Researcher: What surface does this nanobody cover?

Modeller: A patch of L-threonylcarbamoyladenylate synthase from Seleniivibrio, where strands bearing hydrophobic side chains meet loops carrying polar and charged ones. All structures and binding changes here are computed, with a model judging predicted interfaces; none is measured.

Researcher: The target sequence is: MLIAPLRNLSEIFRQALRQGEPVIFPTDTIYGIGAPLSDKKANEKIFEIKGRDRTKPFPVLISSFSQAEELAHFDEHQKKIMDFLWSKGSFTIILKAGKGVEGLYTLDGNIALRVPFMPVLRQIIDKTGAISATSANLSGVEYCGDFKTILNTFKDLVHYYSFQDITGQNSSVIIDLTHPKPILIRGVFDIETLSRI

The starting nanobody is: EVQLVESGGGLVQPGGSLRLSCAASDYTFRFYEMGWYRQAPGKGREFVAAIYPGGRTFYADSVKGRFTISRDNSKNTVYLQMNSLRAEDTAVYYCAATIPFDDDSPYWGQGTQVTVSS

Co-folded model of the target and the binder:
């Protein structure tokens, strides 16, 4: 079992990749469990570990529009909305999936992307490429943000951990851009703000 | 916060039918994946059926062809039509609401008992 501070997260992902294993790590919202998209073995293990239905893909964390263009299809108007939202906070944005994107990350031809509102994590993603991320809880069990509780829950299933104190307790706001008008799927946000962009 | 209230459970003979309902309190219901899970005594909670906002459905192999999930967005209600009931269908049935691409912290109802017995 490897447990280290957030600043070591890039090294932790590198070691976990050699074993095809996922990592539990802090995000700008809550603790996540995830792996680089290139690590297919680790991503498939996340479904097993969480008891999660394989028809329920995870959001994907990215650090740049270059990574977004590899994973999703969007026009210039959608891009302006994405830029606005990701400059304001932690938003998960549902978009049409790009060509060749693995079915493990898509639902009905769509993909969910988030740029973390957290510079250190964005810098790590620059090096690893896009990272899958879902909440660090067993499927059907309420998320608990306490690191000791997370560790006790997963210690026999997950062997790679990064930690940092997290002040947030809420998941990201989710906005769907795959329709003619933006749709607020989860969270608190004045969706009409986007009509002026 | 979404609140879910199940109804329609009861006692039924093998081969009989029941219709479960789950009413949601949130007007954003039409954007949620809705599902039914069940838990028999001494077992873990298991997946039964799900319906996505766009109407796509999924079923556990054990209930395919016998159970039908549907939704009425104007009433914020999801239904489970259960036909050809068997003793092994006896369980507490739970409604769940999750957001597509979301974490695995669904909103749960309190459950409704279904008992299949002669």

Numbering is sequential along each chain, and residues are the binder's unless we assign them to the target. What does p.Ser105Tyr do in CDR3?

Modeller: Predicted binding is about the same, so the start remains the running best. Ser105 only grazes target Asn137, Val141, Glu142 and Tyr143. The mutant has no reliable pose to show where the ring goes.

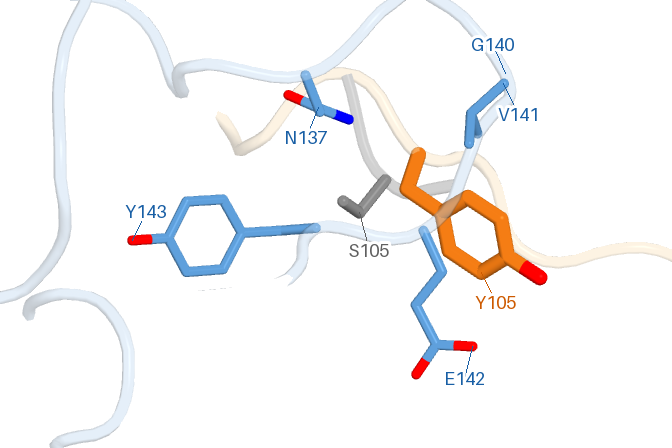
The p.Ser105Tyr swap near target Asn137, Glu142 and Tyr143, with the old side chain gray, the new one orange and target residues blue. In every panel, a dashed line is a polar contact in that particular model; the text counts only contacts that most of the models share.

Researcher: And p.Asp103Asn, in the same loop?

Modeller: The modelled interface holds level, and aspartate stays. Asp103 forms a salt bridge with target Arg186 and a hydrogen bond with target Ser171. Asparagine removes the charge, but its placement is uncertain, leaving the tolerance unexplained.

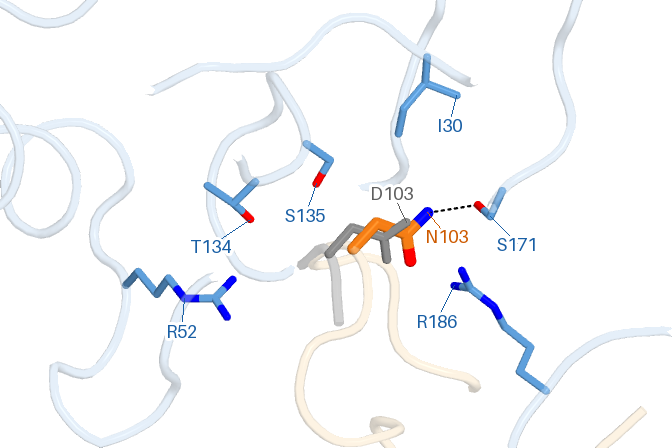
The p.Asp103Asn swap with target Ser135, Ser171 and Arg186.

Researcher: What about p.Phe101Glu, also in CDR3?

Modeller: It is predicted to bind worse and is dropped. Phe101 nestles among target Pro57, Ile94, Leu107, Ile111 and Ala112. No dependable pose emerges, but a carboxylate probably suits this hydrophobic pocket poorly.

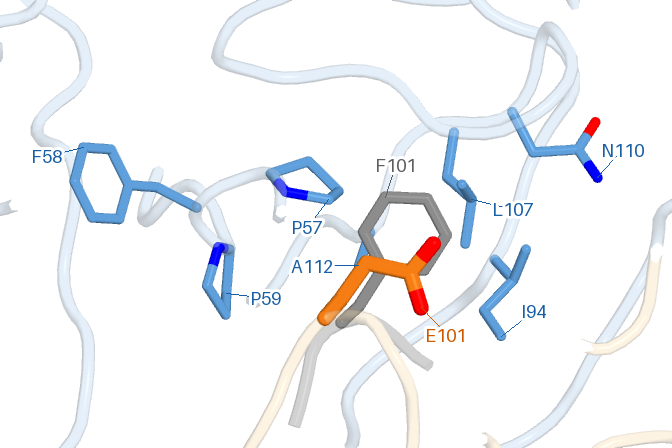
The p.Phe101Glu swap with target Pro57, Ile94 and Leu107.

Researcher: How does p.Ser105Gln fare?

Modeller: The prediction hardly moves, so serine stays. Glutamine finds no lasting partner. Elsewhere, Phe101 gains packing against target Phe58 and Pro59 while Tyr52 and Asp103 lose hydrogen bonds, changes that may cancel.

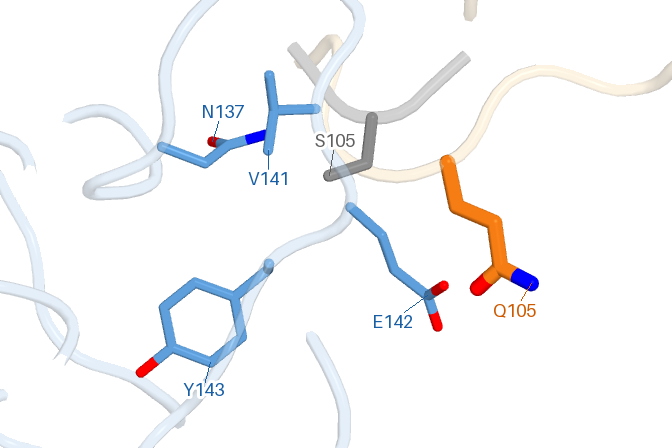
The p.Ser105Gln swap with target Asn137, Val141, Glu142 and Tyr143.

Researcher: What about p.Tyr52Asp/p.Phe101Met/p.Asp102Tyr, across CDR2 and CDR3?

Modeller: The modelled interface deteriorates, and the set is discarded. It puts at risk Tyr52's hydrogen bond to the backbone of target Thr55, Phe101's pocket contacts and Asp102's salt bridge with target Arg186. The new pose is uncertain, and no single swap can be blamed.

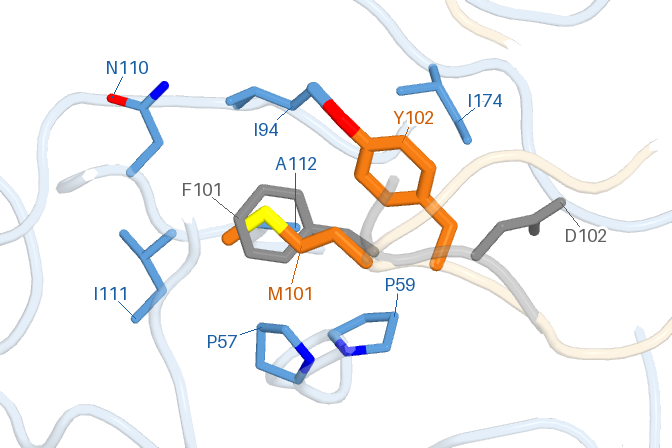
The p.Phe101Met/p.Asp102Tyr swaps with target Pro57, Ile94 and Ile174.

Researcher: And p.Phe101Ile alone?

Modeller: It is predicted to bind about as well, so phenylalanine remains. Isoleucine touches the same pocket residues, suggesting that a hydrophobic side chain can serve here without being aromatic.

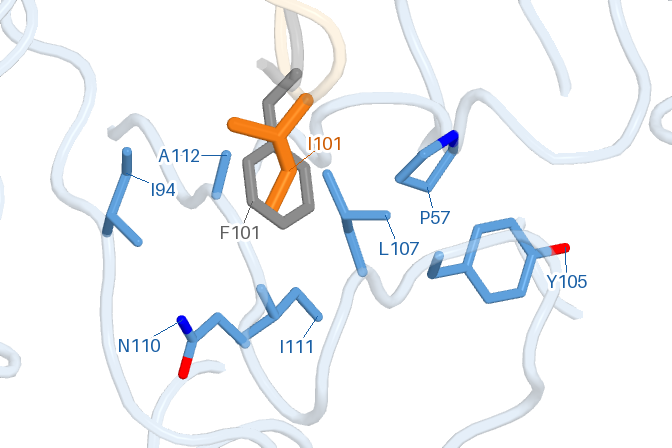
The p.Phe101Ile swap with target Pro57, Ile94 and Leu107.

Researcher: What comes of p.Gly54Ser/p.Pro100Ala, in CDR2 and CDR3?

Modeller: The modelled interface improves, making this the running best. Ser54 brushes target Thr55, where glycine had no stable contact, and Ala100, like the proline, touches the target only lightly. The binder shifts, bringing CDR1's Tyr27 and Thr28 against target Ile183, while Phe31 leaves that residue and Tyr52 loses its earlier contacts. This repositioning may explain the gain, though neither swap is isolated.

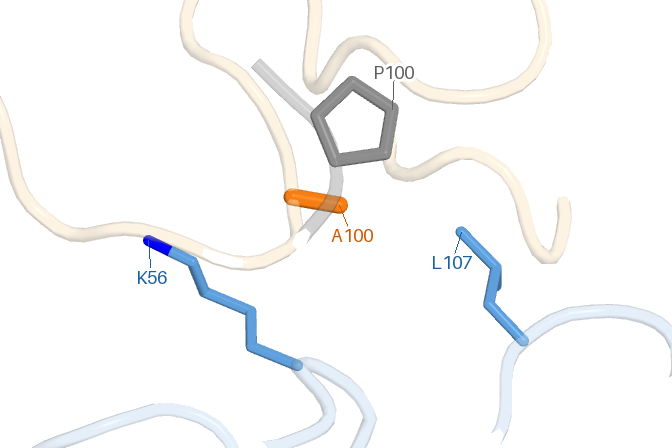
The p.Pro100Ala swap with target Lys56 and Leu107.

Researcher: How about p.Thr28Ser in CDR1?

Modeller: This mutant is predicted to bind better and is carried forward. Threonine rests against the target's strand residues Asp176, Ile183 and Ile185. Serine keeps the contact with target Ile185 and hydrogen-bonds to target Asp176. Losing the methyl group may let the hydroxyl align more favorably.

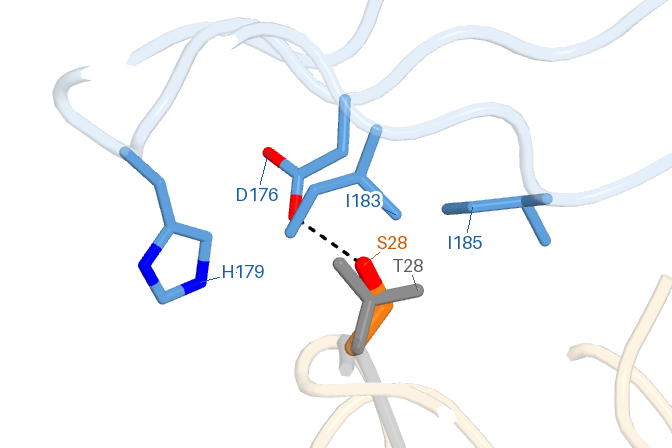
The p.Thr28Ser swap with target Asp176, Ile183 and Ile185.

Researcher: And p.Asp26His/p.Arg56Lys, in CDR1 and CDR2?

Modeller: Predicted binding is essentially unchanged, and neither is kept. Lysine preserves arginine's salt bridge with target Asp53. Where Asp26 skims target Leu184, histidine hydrogen-bonds to its backbone and leans on target Ile185, yet these added contacts bring no evident benefit.

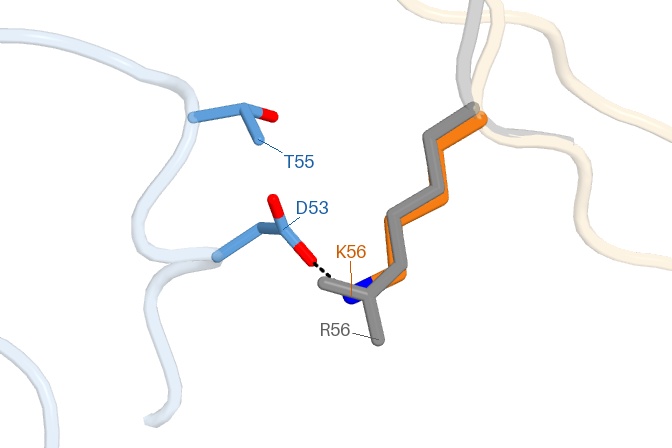
The p.Arg56Lys swap with target Asp53 and Thr55.

Researcher: What does p.Phe101His do?

Modeller: The modelled interface deteriorates sharply, so phenylalanine stays. Histidine cannot be placed reliably, but its more polar ring is probably a poor match for the pocket. Together with glutamate and isoleucine, it suggests that hydrophobicity matters more than ring shape.

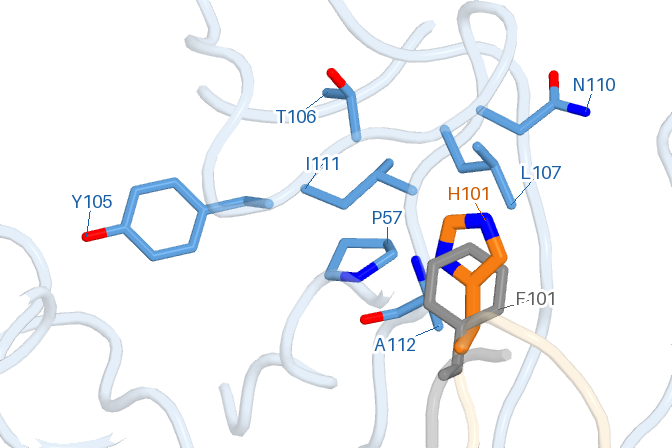
The p.Phe101His swap with target Pro57, Leu107 and Ala112.

Researcher: And p.Ser54Ile in CDR2?

Modeller: There is little predicted difference, and serine remains. Both side chains lie against target Thr55, so the extra hydrocarbon finds no new partner.

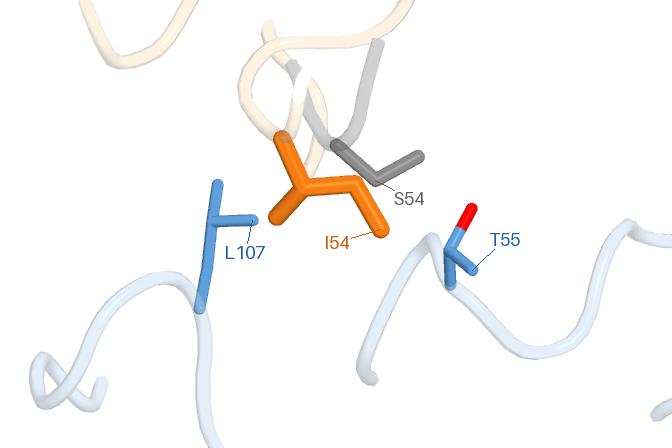
The p.Ser54Ile swap with target Thr55 and Leu107.

Researcher: How does p.Tyr32Lys/p.Glu33Ser/p.Ser105Ile fare, across CDR1 and CDR3?

Modeller: It is predicted to bind far worse and is set aside. Tyr32's packing against target Ile185 and Glu33's salt bridge with target Lys56 both vanish. Ile105 reaches target Tyr143, but the binder moves and Ser28 loses its hydrogen bond to target Asp176. The CDR1 losses plausibly outweigh the gains, though the swaps' effects cannot be separated.

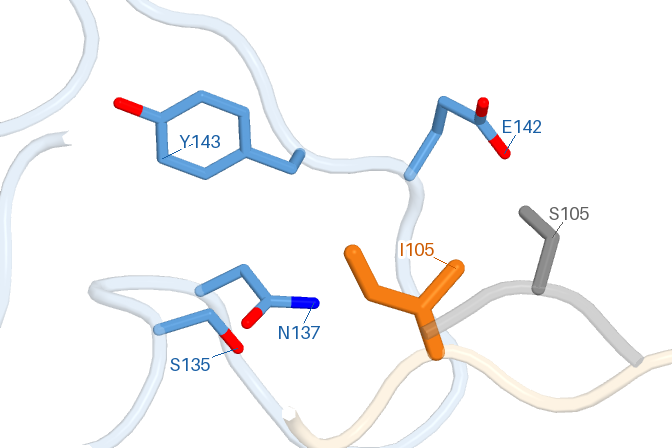
The p.Ser105Ile swap with target Glu142 and Tyr143.

Researcher: What about p.Phe31Ile/p.Phe101Gln, in those same loops?

Modeller: The modelled interface deteriorates greatly, and the running best stands. Phe31 lies against target Ile94, Leu107, Asn110 and Asp176, beside Phe101's pocket. A polar amide in that pocket is a likely liability, but both rings are lost together and there is no trustworthy pose.

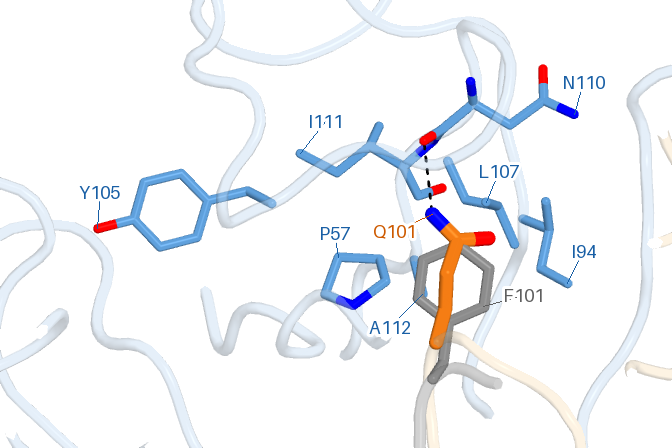
The p.Phe101Gln swap with target Pro57, Ile94 and Leu107.

Researcher: And p.Phe101Trp?

Modeller: Predicted to bind better, it becomes the running best. Tryptophan keeps phenylalanine's contacts and adds target Phe58, Pro59 and Asn110, while its backbone hydrogen-bonds to target Arg52. The larger, mostly nonpolar ring seems to fill the pocket more completely.

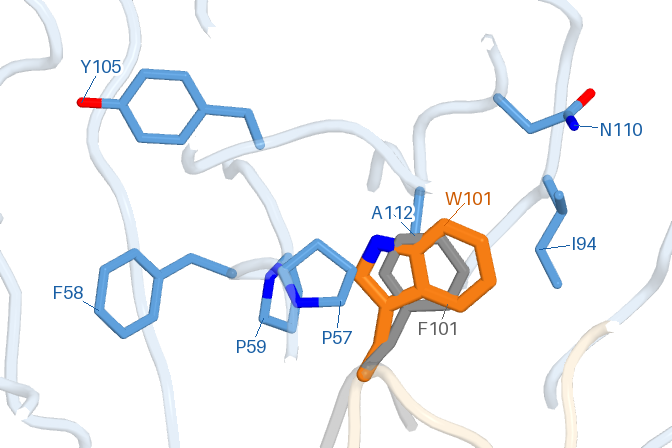
The p.Phe101Trp swap with target Pro57, Phe58, Pro59 and Ile94.

Researcher: What happens with p.Tyr32Leu/p.Glu33Asp/p.Pro53Ala, in CDR1 and CDR2?

Modeller: The modelled interface improves, and all three are kept. The shorter Asp33 retains the salt bridge with target Lys56, Ala53 meets target Leu107 as proline does, and Leu32 gives up a faint touch on target Ile185. Elsewhere, Ser54 gains a hydrogen bond to target Thr55 and Ile99 regains contact with target Ile174, while Asp103 loses a salt bridge to target Lys56. The benefit may be indirect, and the contacts single out no swap.

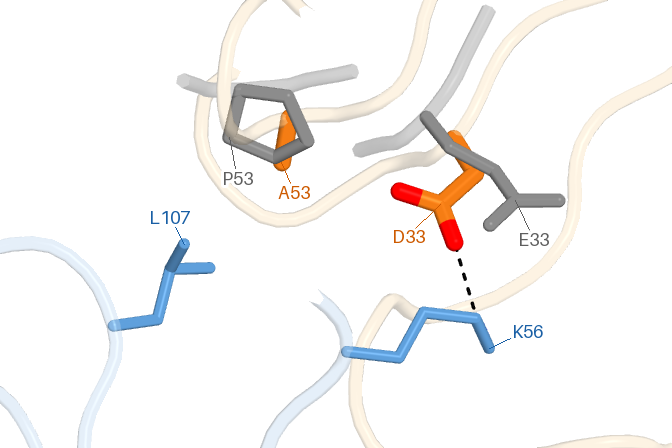
The p.Glu33Asp/p.Pro53Ala swaps with target Lys56 and Leu107.

Researcher: And p.Thr98Glu/p.Ile99Phe/p.Asp104Ala in CDR3?

Modeller: Predicted binding stays level, so these are not adopted. Glu98 adds a salt bridge with target Lys56, and Phe99 reaches target Ile94 and Ala112. Ala104, however, forfeits aspartate's hydrogen bond to target Ser171 and salt bridge with target Arg186. Gains and losses may balance.

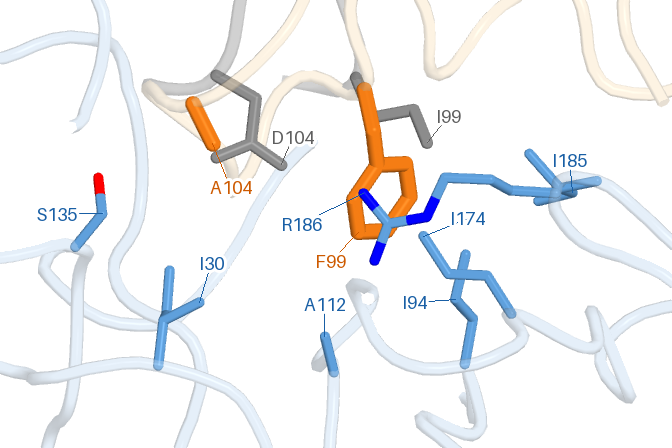
The p.Ile99Phe/p.Asp104Ala swaps with target Ile94, Ile174 and Arg186.

Researcher: Which design is best overall?

Modeller: The one carrying p.Thr28Ser/p.Tyr32Leu/p.Glu33Asp/p.Pro53Ala/p.Gly54Ser/p.Pro100Ala/p.Phe101Trp. It is predicted to bind far better than the start, with moderate confidence in its modelled interface.

Its sequence is: EVQLVESGGGLVQPGGSLRLSCAASDYSFRFLDMGWYRQAPGKGREFVAAIYASGRTFYADSVKGRFTISRDNSKNTVYLQMNSLRAEDTAVYYCAATIAWDDDSPYWGQGTQVTVSS

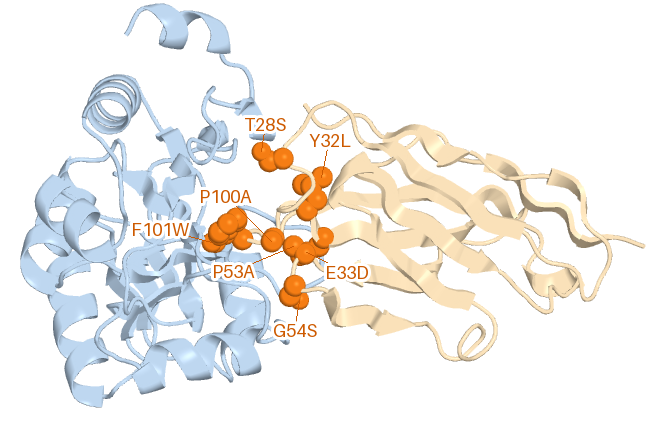
The whole final complex, with the target pale blue, the binder pale orange and side chains that differ from the start as orange spheres.

Researcher: So what does this target want from a binder?

Modeller: The predictions favor a large hydrophobic side chain at binder position 101, in the pocket around target Pro57, Ile94 and Leu107. Tryptophan does best among those tried. They also favor a small hydroxyl-bearing residue at 28, facing target Asp176.

Around these, the model places nonpolar Phe31 against target Ile94, and Ile99 against target Ile174 and Ile185. Charges pair up at the edges: Asp33 with target Lys56, Asp102 and Asp104 with target Arg186, Asp103 with target Lys50 and Arg52, and Arg56 with target Asp53. Not every charge need be essential, since asparagine at 103 is tolerated in the starting design. Small residues at 53, 54 and 100 are favored, though only as parts of combined swaps.

The predictions give no reward for extra bulk alone at 54 or 105. They caution against stripping the contacts of 32 and 33 together and, most clearly, against a charged or polar side chain at 101.